Target, an OmpR/PhoB-type domain-containing protein from Microgenomates group: MDQQTLLTIGKRLKELEKLFNNLSIADINNQSKLRGKNKILLDHFENNKSKIINKDEIAEIIWDNPDVTDWAINQVISRFRKKLKKLGINPKRLETINNRGYMWN
Starting binder, a nanobody numbered sequentially along its chain: QVQLQESGGGLVQAGGSLRLSCAASGTIARVRFSGWYRQAPGKQREWVAGILRRGRIDYADFVKGRFTISRDNAKNTVFLQMNSLKPEDTAVYYCNRLIPLGGRYYRPWGKGTQVTVSS

Nothing below was measured: the structures are computed, and so are the verdicts on binding, which have no laboratory affinity data behind them.

## Design 1: R to D at position 32

The edit fell in CDR1, the first of the nanobody's three binding loops. In the starting design, the binder's R32 lay against the target's I61, in a neighborhood that also holds the acidic residues E60 and D64. The edit swapped a long, positively charged side chain for a short, negatively charged one.

Predicted affinity for R to D at position 32: a decline from the starting design, which stayed the best design so far. The model gave no trustworthy placement for D32, so its contacts cannot be read. The likely reason is charge, since an acid here would face a target surface already rich in acids.

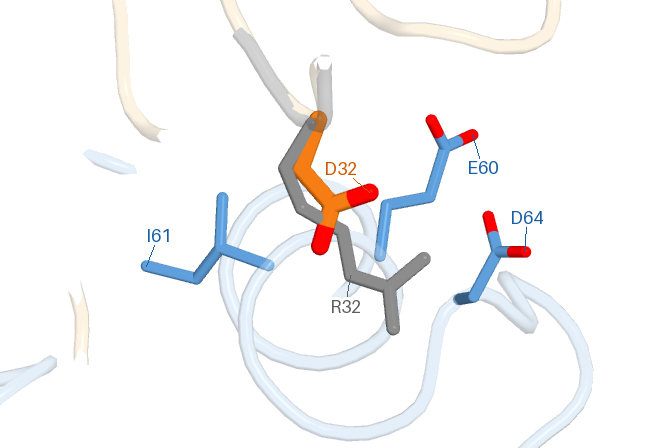
Close-up of R to D at position 32, laid onto the earlier design's pose, with the old side chain in gray, the new one in orange and the target's E60, I61 and D64 in blue. The close-ups each come from a single predicted structure, whose polar contacts are dashed; the text counts only contacts that most of the models share.

## Design 2: F to Y at position 33

Next door in CDR1, the binder's F33 rested on the target's H44, a helix residue. The edit kept the aromatic ring and added one hydroxyl group.

Carrying Y33, the binder was predicted to be much improved in binding relative to the best design so far, and the edit was carried forward. The listed contact did not change: Y33 still rested on H44. The contacts therefore do not explain the size of the gain, though a ring with a polar edge may suit a surface that mixes histidine with other polar residues.

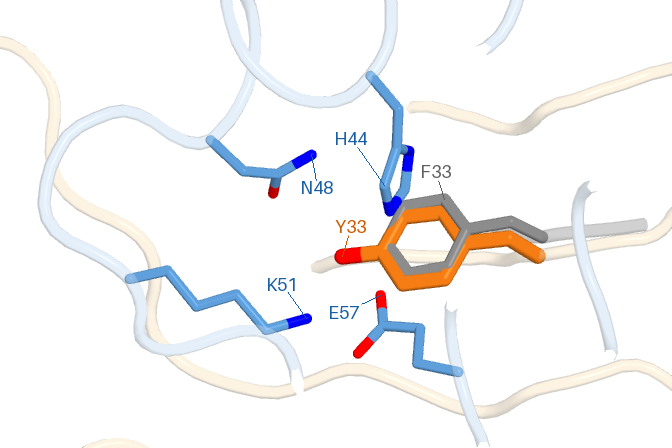
Close-up of F to Y at position 33, with the target's H44, N48, K51 and E57.

## Design 3: R to K at position 107

R107 sits in CDR3, the third loop. In the best design so far it formed a salt bridge with the target's D43, hydrogen-bonded to H44, and lay against H44 and N47. The edit kept the positive charge but changed the group that carries it.

The K107 variant was expected to bind the target far less tightly than the best design so far, which stayed in place. No reliable pose came back for the new lysine. Charge alone was evidently not enough in the model; lysine lacks arginine's broad, flat end group, and that may be what was missed.

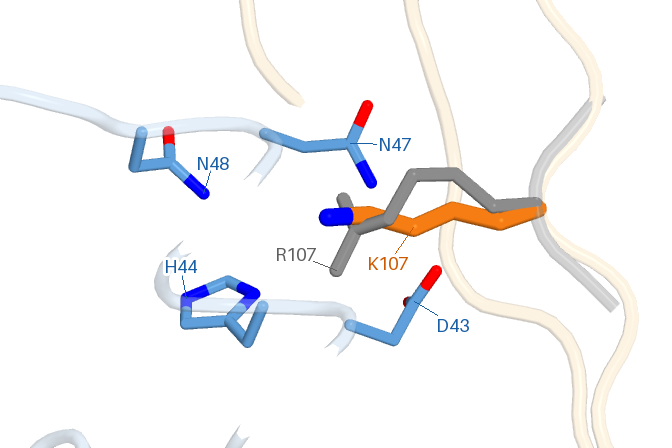
Close-up of R to K at position 107, laid onto the earlier design's pose, with the target's D43, H44, N47 and N48.

## Design 4: Y to D at position 105

Also in CDR3, the binder's Y105 sat against the target's I40, a greasy helix residue. The edit replaced a large aromatic side chain with a small, charged one.

Predicted affinity for Y to D at position 105: a large decline from the best design so far, so the edit was dropped. The position of D105 could not be modelled with confidence. A plausible reason is that a negative charge gains nothing beside isoleucine and pays a price for giving up water.

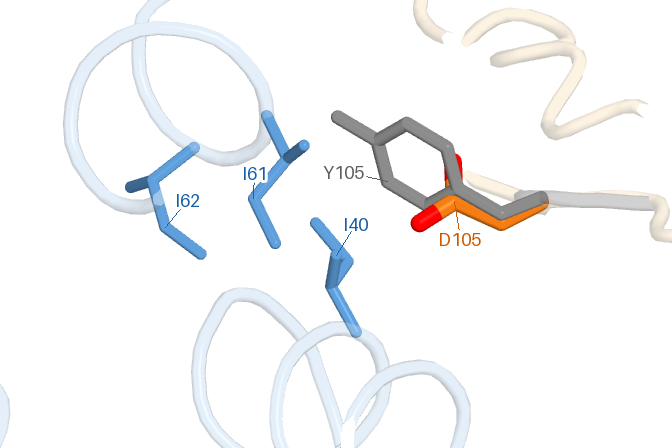
Close-up of Y to D at position 105, laid onto the earlier design's pose, with the target's I40, I61 and I62.

## Design 5: L to E at position 98

L98, at the start of CDR3, made a nonpolar contact with the target's I61. The edit put a charged side chain of roughly similar length in its place.

Carrying E98, the binder was predicted to be badly impaired in binding relative to the best design so far, which was kept. The modelled interface around E98 was too uncertain to interpret. The likely reason is again a mismatch in polarity: leucine against isoleucine is a comfortable pairing, and glutamate against isoleucine is not.

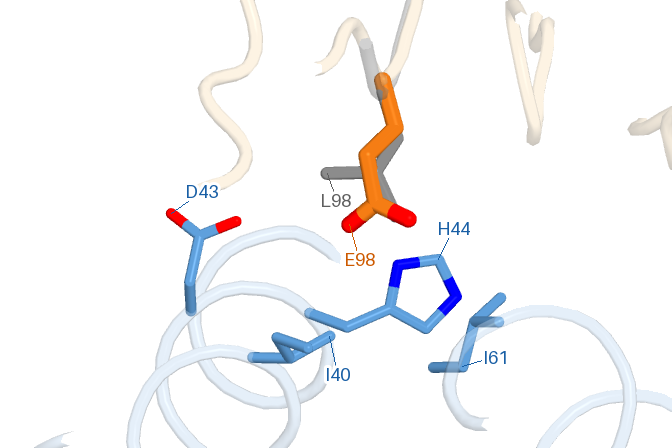
Close-up of L to E at position 98, laid onto the earlier design's pose, with the target's I40, D43, H44 and I61.

## Design 6: Y to H at position 33

This edit returned to CDR1, where the binder's Y33 rested on the target's H44. Histidine is also aromatic and polar, but its ring is smaller and it has no hydroxyl.

The H33 variant was expected to bind the target far less tightly than the best design so far, so Y33 stayed. No dependable contacts could be assigned to H33. The smaller ring may simply have covered H44 less well.

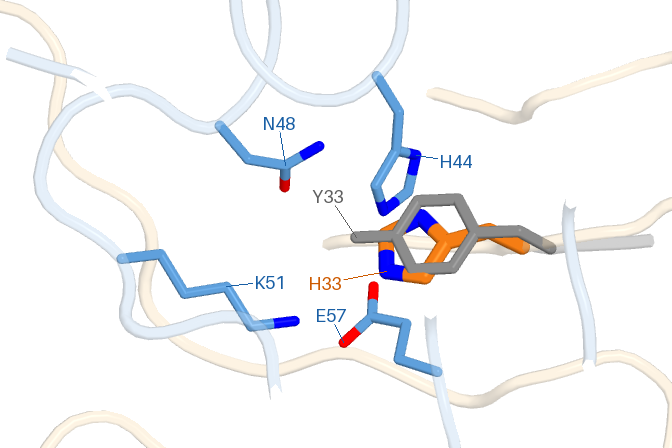
Close-up of Y to H at position 33, with the target's H44, N48, K51 and E57.

## Design 7: Y to S at position 33

Here the same tyrosine, still resting on the target's H44, was exchanged for serine. Serine has a hydroxyl but no ring, so the edit asked whether the polar group could manage by itself.

Predicted affinity for Y to S at position 33: a large decline from the best design so far, which again stood. The model did not settle on a believable arrangement for S33. The loss of the aromatic surface facing H44 is the likely cause.

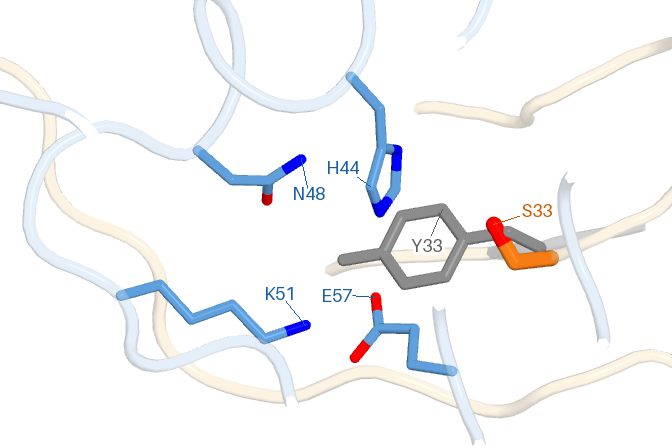
Close-up of Y to S at position 33, laid onto the earlier design's pose, with the target's H44, N48, K51 and E57.

## Design 8: R to Y at position 53

R53 sits in CDR2, the second loop. It lay against the target's D64, a loop residue, and formed a salt bridge with it. The edit traded a flexible, charged chain for a rigid, neutral ring.

Carrying Y53, the binder was predicted to be badly impaired in binding relative to the best design so far, which was retained. Where Y53 would sit remained unclear. The bulky, stiff ring may not have been accommodated at this spot.

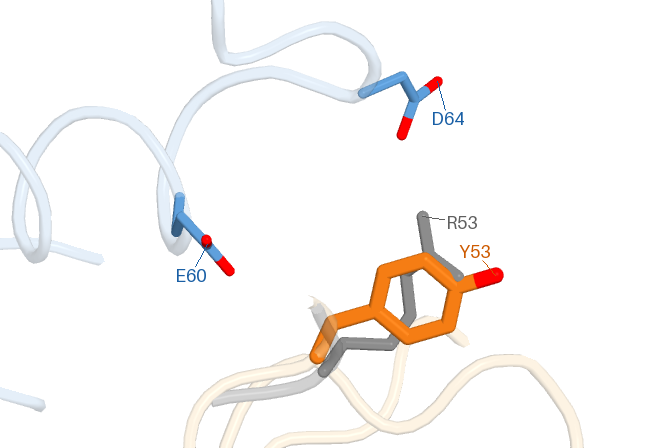
Close-up of R to Y at position 53, with the target's E60 and D64.

## Design 9: L to Y at position 52

The neighboring CDR2 residue, the binder's L52, lay against the target's E57 and E60, two acids on one helix. The edit brought in a larger, aromatic side chain with a hydroxyl.

The Y52 variant was expected to bind the target far less tightly than the best design so far, so L52 stayed. This time the pose was readable, and locally it looked richer: Y52 touched E57, E60 and I61 and hydrogen-bonded to E57. Elsewhere, the binder's D58 came close to the like-charged E57, and R107 lost its salt bridge with D43. The contacts do not account for so large a drop, though the hydroxyl may have cost more than its hydrogen bond returned.

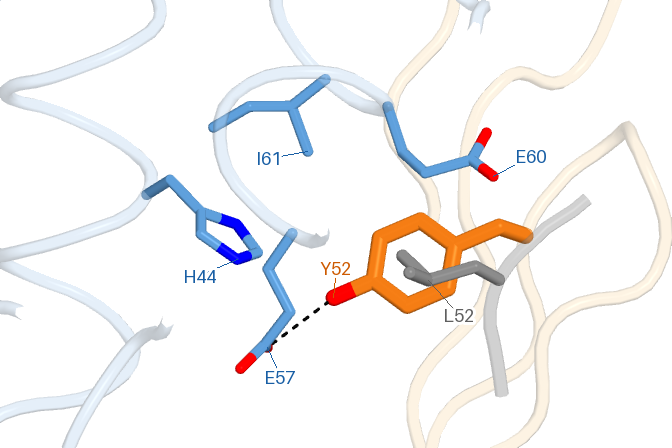
Close-up of L to Y at position 52, with the target's H44, E57, E60 and I61.

## Design 10: L to W at position 98

The binder's L98 still sat against the target's I61. This edit kept the position nonpolar for the most part but made the side chain far larger.

Predicted affinity for L to W at position 98: a large decline from the best design so far, which did not change. No contacts could be read for W98 with any assurance. Size is the likely problem, as the space filled by leucine may not admit tryptophan's double ring.

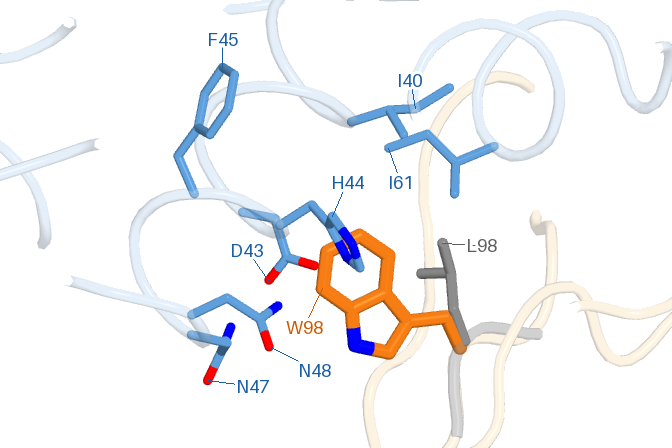
Close-up of L to W at position 98, laid onto the earlier design's pose, with the target's I40, D43, H44, F45, N47, N48 and I61.

## Design 11: L to F at position 52 and P to I at position 100

Two edits came together. In CDR2, the binder's L52 lay against the target's E57 and E60. In CDR3, P100 had no steady contact with the target.

Carrying F52 and I100, the binder was predicted to be improved in binding relative to the best design so far, and both edits were carried forward. F52 kept its contacts with E57 and E60 and added I61, while I100 still made no steady contact. Among the binder's other residues, R56 now lay against E60 and R107 against D43, R54 let go of E60, and D58 came close to the like-charged E57. A ring without a hydroxyl may suit I61, but no variant separated the two edits, so neither can claim the gain.

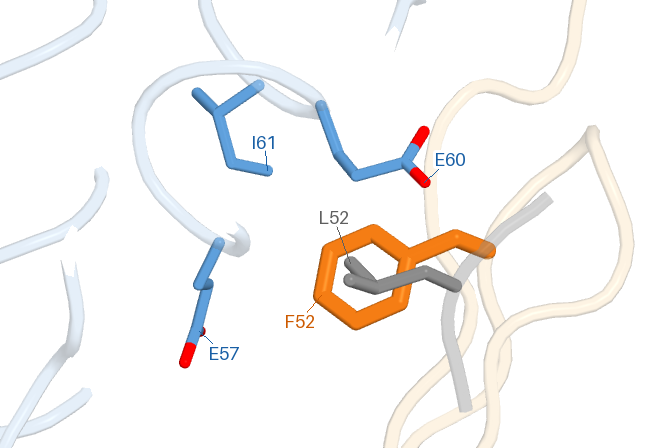
Close-up of L to F at position 52, with the target's E57, E60 and I61.

## Design 12: R to N at position 54 and R to E at position 56

Both edits fell in CDR2. The binder's R54 lay against the target's D64. Its R56 formed a salt bridge with D56, hydrogen-bonded to the target's N54 and lay against E60. Together the edits removed two positive charges and added a negative one.

The variant with N54 and E56 was expected to bind the target far less tightly than the best design so far, which kept both arginines. Neither new side chain could be placed convincingly. The shift in charge against an acidic surface is the likely reason, but the pair was tested only as a pair.

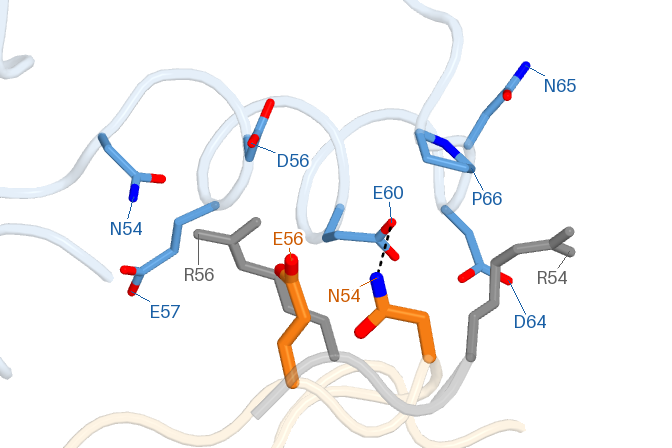
Close-up of R to N at position 54 and R to E at position 56, with the target's N54, D56, E57, E60, D64, N65 and P66.

## Design 13: F to V at position 52 and R to K at position 107

In CDR2, the binder's F52 touched the target's E57, E60 and I61. In CDR3, R107 lay against D43, H44 and N47, with a salt bridge to D43 and a hydrogen bond to H44. One edit shortened a nonpolar side chain; the other repeated the lysine swap in the newer background.

Predicted affinity for the pair: a large decline from the best design so far, which was kept. V52 reached only E60. K107 still touched D43 and N47 and hydrogen-bonded to H44, but its salt bridge was gone. The binder's Y33 and N96 gained hydrogen bonds to K51 and N47, while R56 lost its contacts with D56 and E60, and W109 its hydrogen bond to N47. Lost nonpolar surface at position 52 may have contributed, but the two edits' shares cannot be divided here.

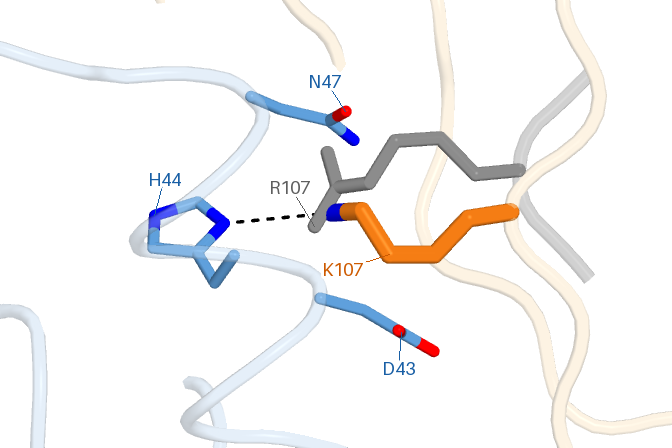
Close-up of R to K at position 107, with the target's D43, H44 and N47.

## Design 14: R to Y at position 107

The binder's R107 was edited once more, starting from the same contacts with D43, H44 and N47. Tyrosine gives up the positive charge altogether but offers a flat ring and a hydroxyl.

Carrying Y107, the binder was predicted to be improved in binding relative to the best design so far, and the edit was carried forward. Y107 still touched D43 and H44 and kept a hydrogen bond to H44. It lost the salt bridge with D43 and the contact with N47, and the binder's R56 lost its salt bridge with D56. On paper that is a net loss of contacts, so the list does not explain the gain; an aromatic ring beside a histidine may be part of it.

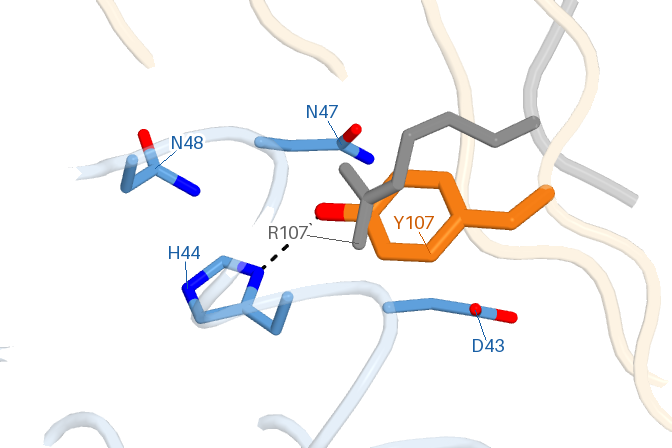
Close-up of R to Y at position 107, with the target's D43, H44, N47 and N48.

## Design 15: Y to A at position 105

The binder's Y105, in CDR3, still rested on the target's I40. The edit cut the side chain back to a single methyl group.

The A105 variant was expected to bind the target about as well as the best design so far, which was left as it was. A105 still touched I40. A small nonpolar side chain apparently sufficed here in the model, and the bulk of the ring added little.

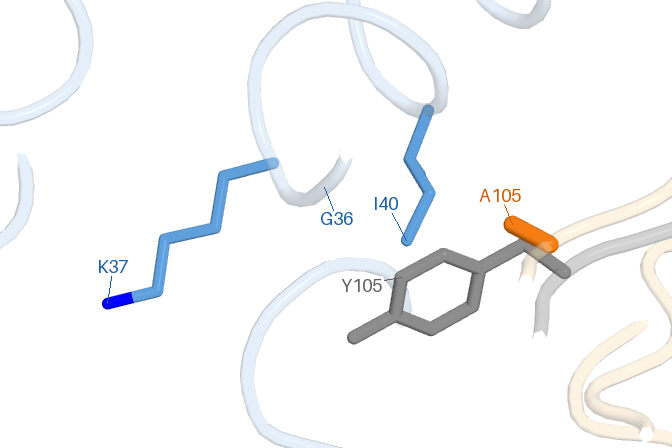
Close-up of Y to A at position 105, with the target's G36, K37 and I40.

## Design 16: R to S at position 53

In the best design so far, the side chain of the binder's R53 hydrogen-bonded to the backbone of the target's D64. The edit replaced it with a short, neutral, polar side chain.

Predicted affinity for R to S at position 53: no real departure from the best design so far, which kept its arginine. S53 made no steady contact with the target. The hydrogen bond to D64 was probably worth little, and a small side chain at least did not get in the way.

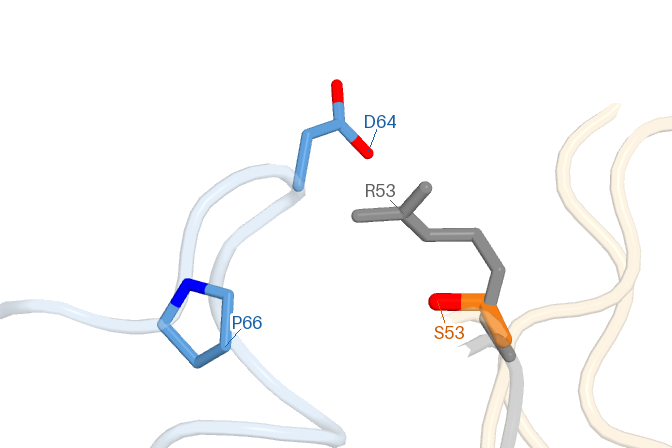
Close-up of R to S at position 53, with the target's D64 and P66.

## Design 17: D to N at position 58

The binder's D58, at the far end of CDR2, sat close to the target's E57, negative beside negative. The edit removed the charge and kept nearly the same size.

Carrying N58, the binder was predicted to be essentially unchanged in binding relative to the best design so far, which stood. N58 made no steady contact, and the binder's R56 gained a salt bridge with E60. Easing a repulsion might be expected to help, but the two like charges were perhaps not close enough to matter much.

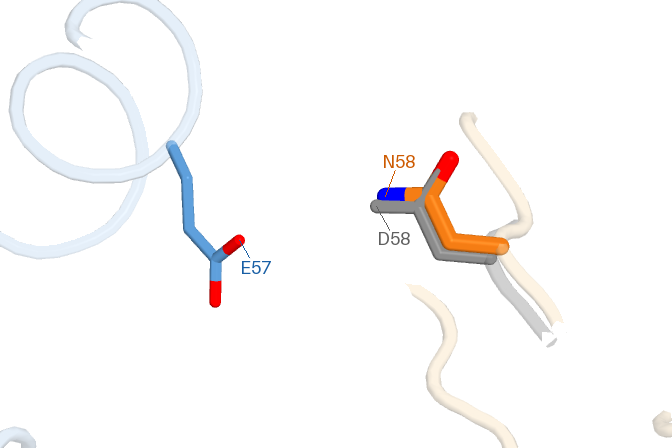
Close-up of D to N at position 58, with the target's E57.

## The overall best

The best design overall was the one reached with Y107. It differs from the start by F to Y at position 33, L to F at position 52, P to I at position 100 and R to Y at position 107, and it was predicted to bind far better than the starting nanobody.

Final binder: QVQLQESGGGLVQAGGSLRLSCAASGTIARVRYSGWYRQAPGKQREWVAGIFRRGRIDYADFVKGRFTISRDNAKNTVFLQMNSLKPEDTAVYYCNRLIILGGRYYYPWGKGTQVTVSS

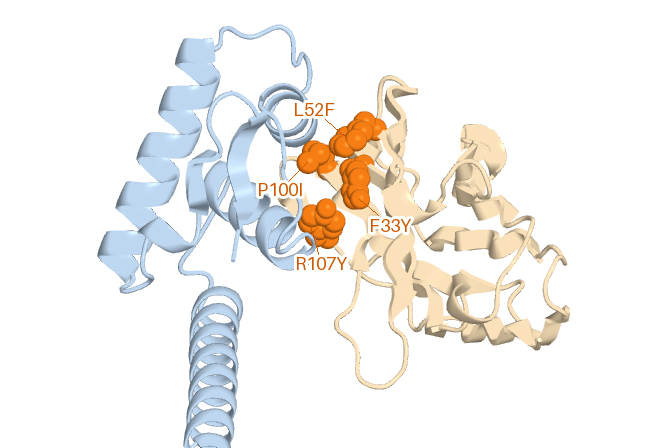
The whole final complex, with the target in pale blue, the binder in pale orange and the side chains that differ from the start as orange spheres.

## What this target wants from a binder

The predictions favor a binder that sets aromatic and nonpolar side chains against the target's helices and positive ones toward its acids.

At position 33, facing H44, they favor tyrosine: phenylalanine was much weaker, and histidine and serine each fell far short. At position 107, near D43 and H44, they favor tyrosine over arginine, while lysine did badly alone and in a pair. Positive charge is therefore neither sufficient nor required there.

At position 98, against I61, leucine is favored; avoid both a charge and a much larger ring. At position 105, against I40, tyrosine and alanine looked equivalent, but aspartate did not work. At position 52, phenylalanine is a reasonable choice, with the caution that it arrived together with I100. Tyrosine was poor there, and valine was seen only alongside K107.

Around D56, E60, D64 and D67, the predictions favor keeping arginines. Aspartate at position 32 was worse, and replacing R54 and R56 together was much worse, though their separate roles remain unknown. Not every charge counts equally: position 53 tolerated serine but not tyrosine, and position 58 accepted either aspartate or asparagine.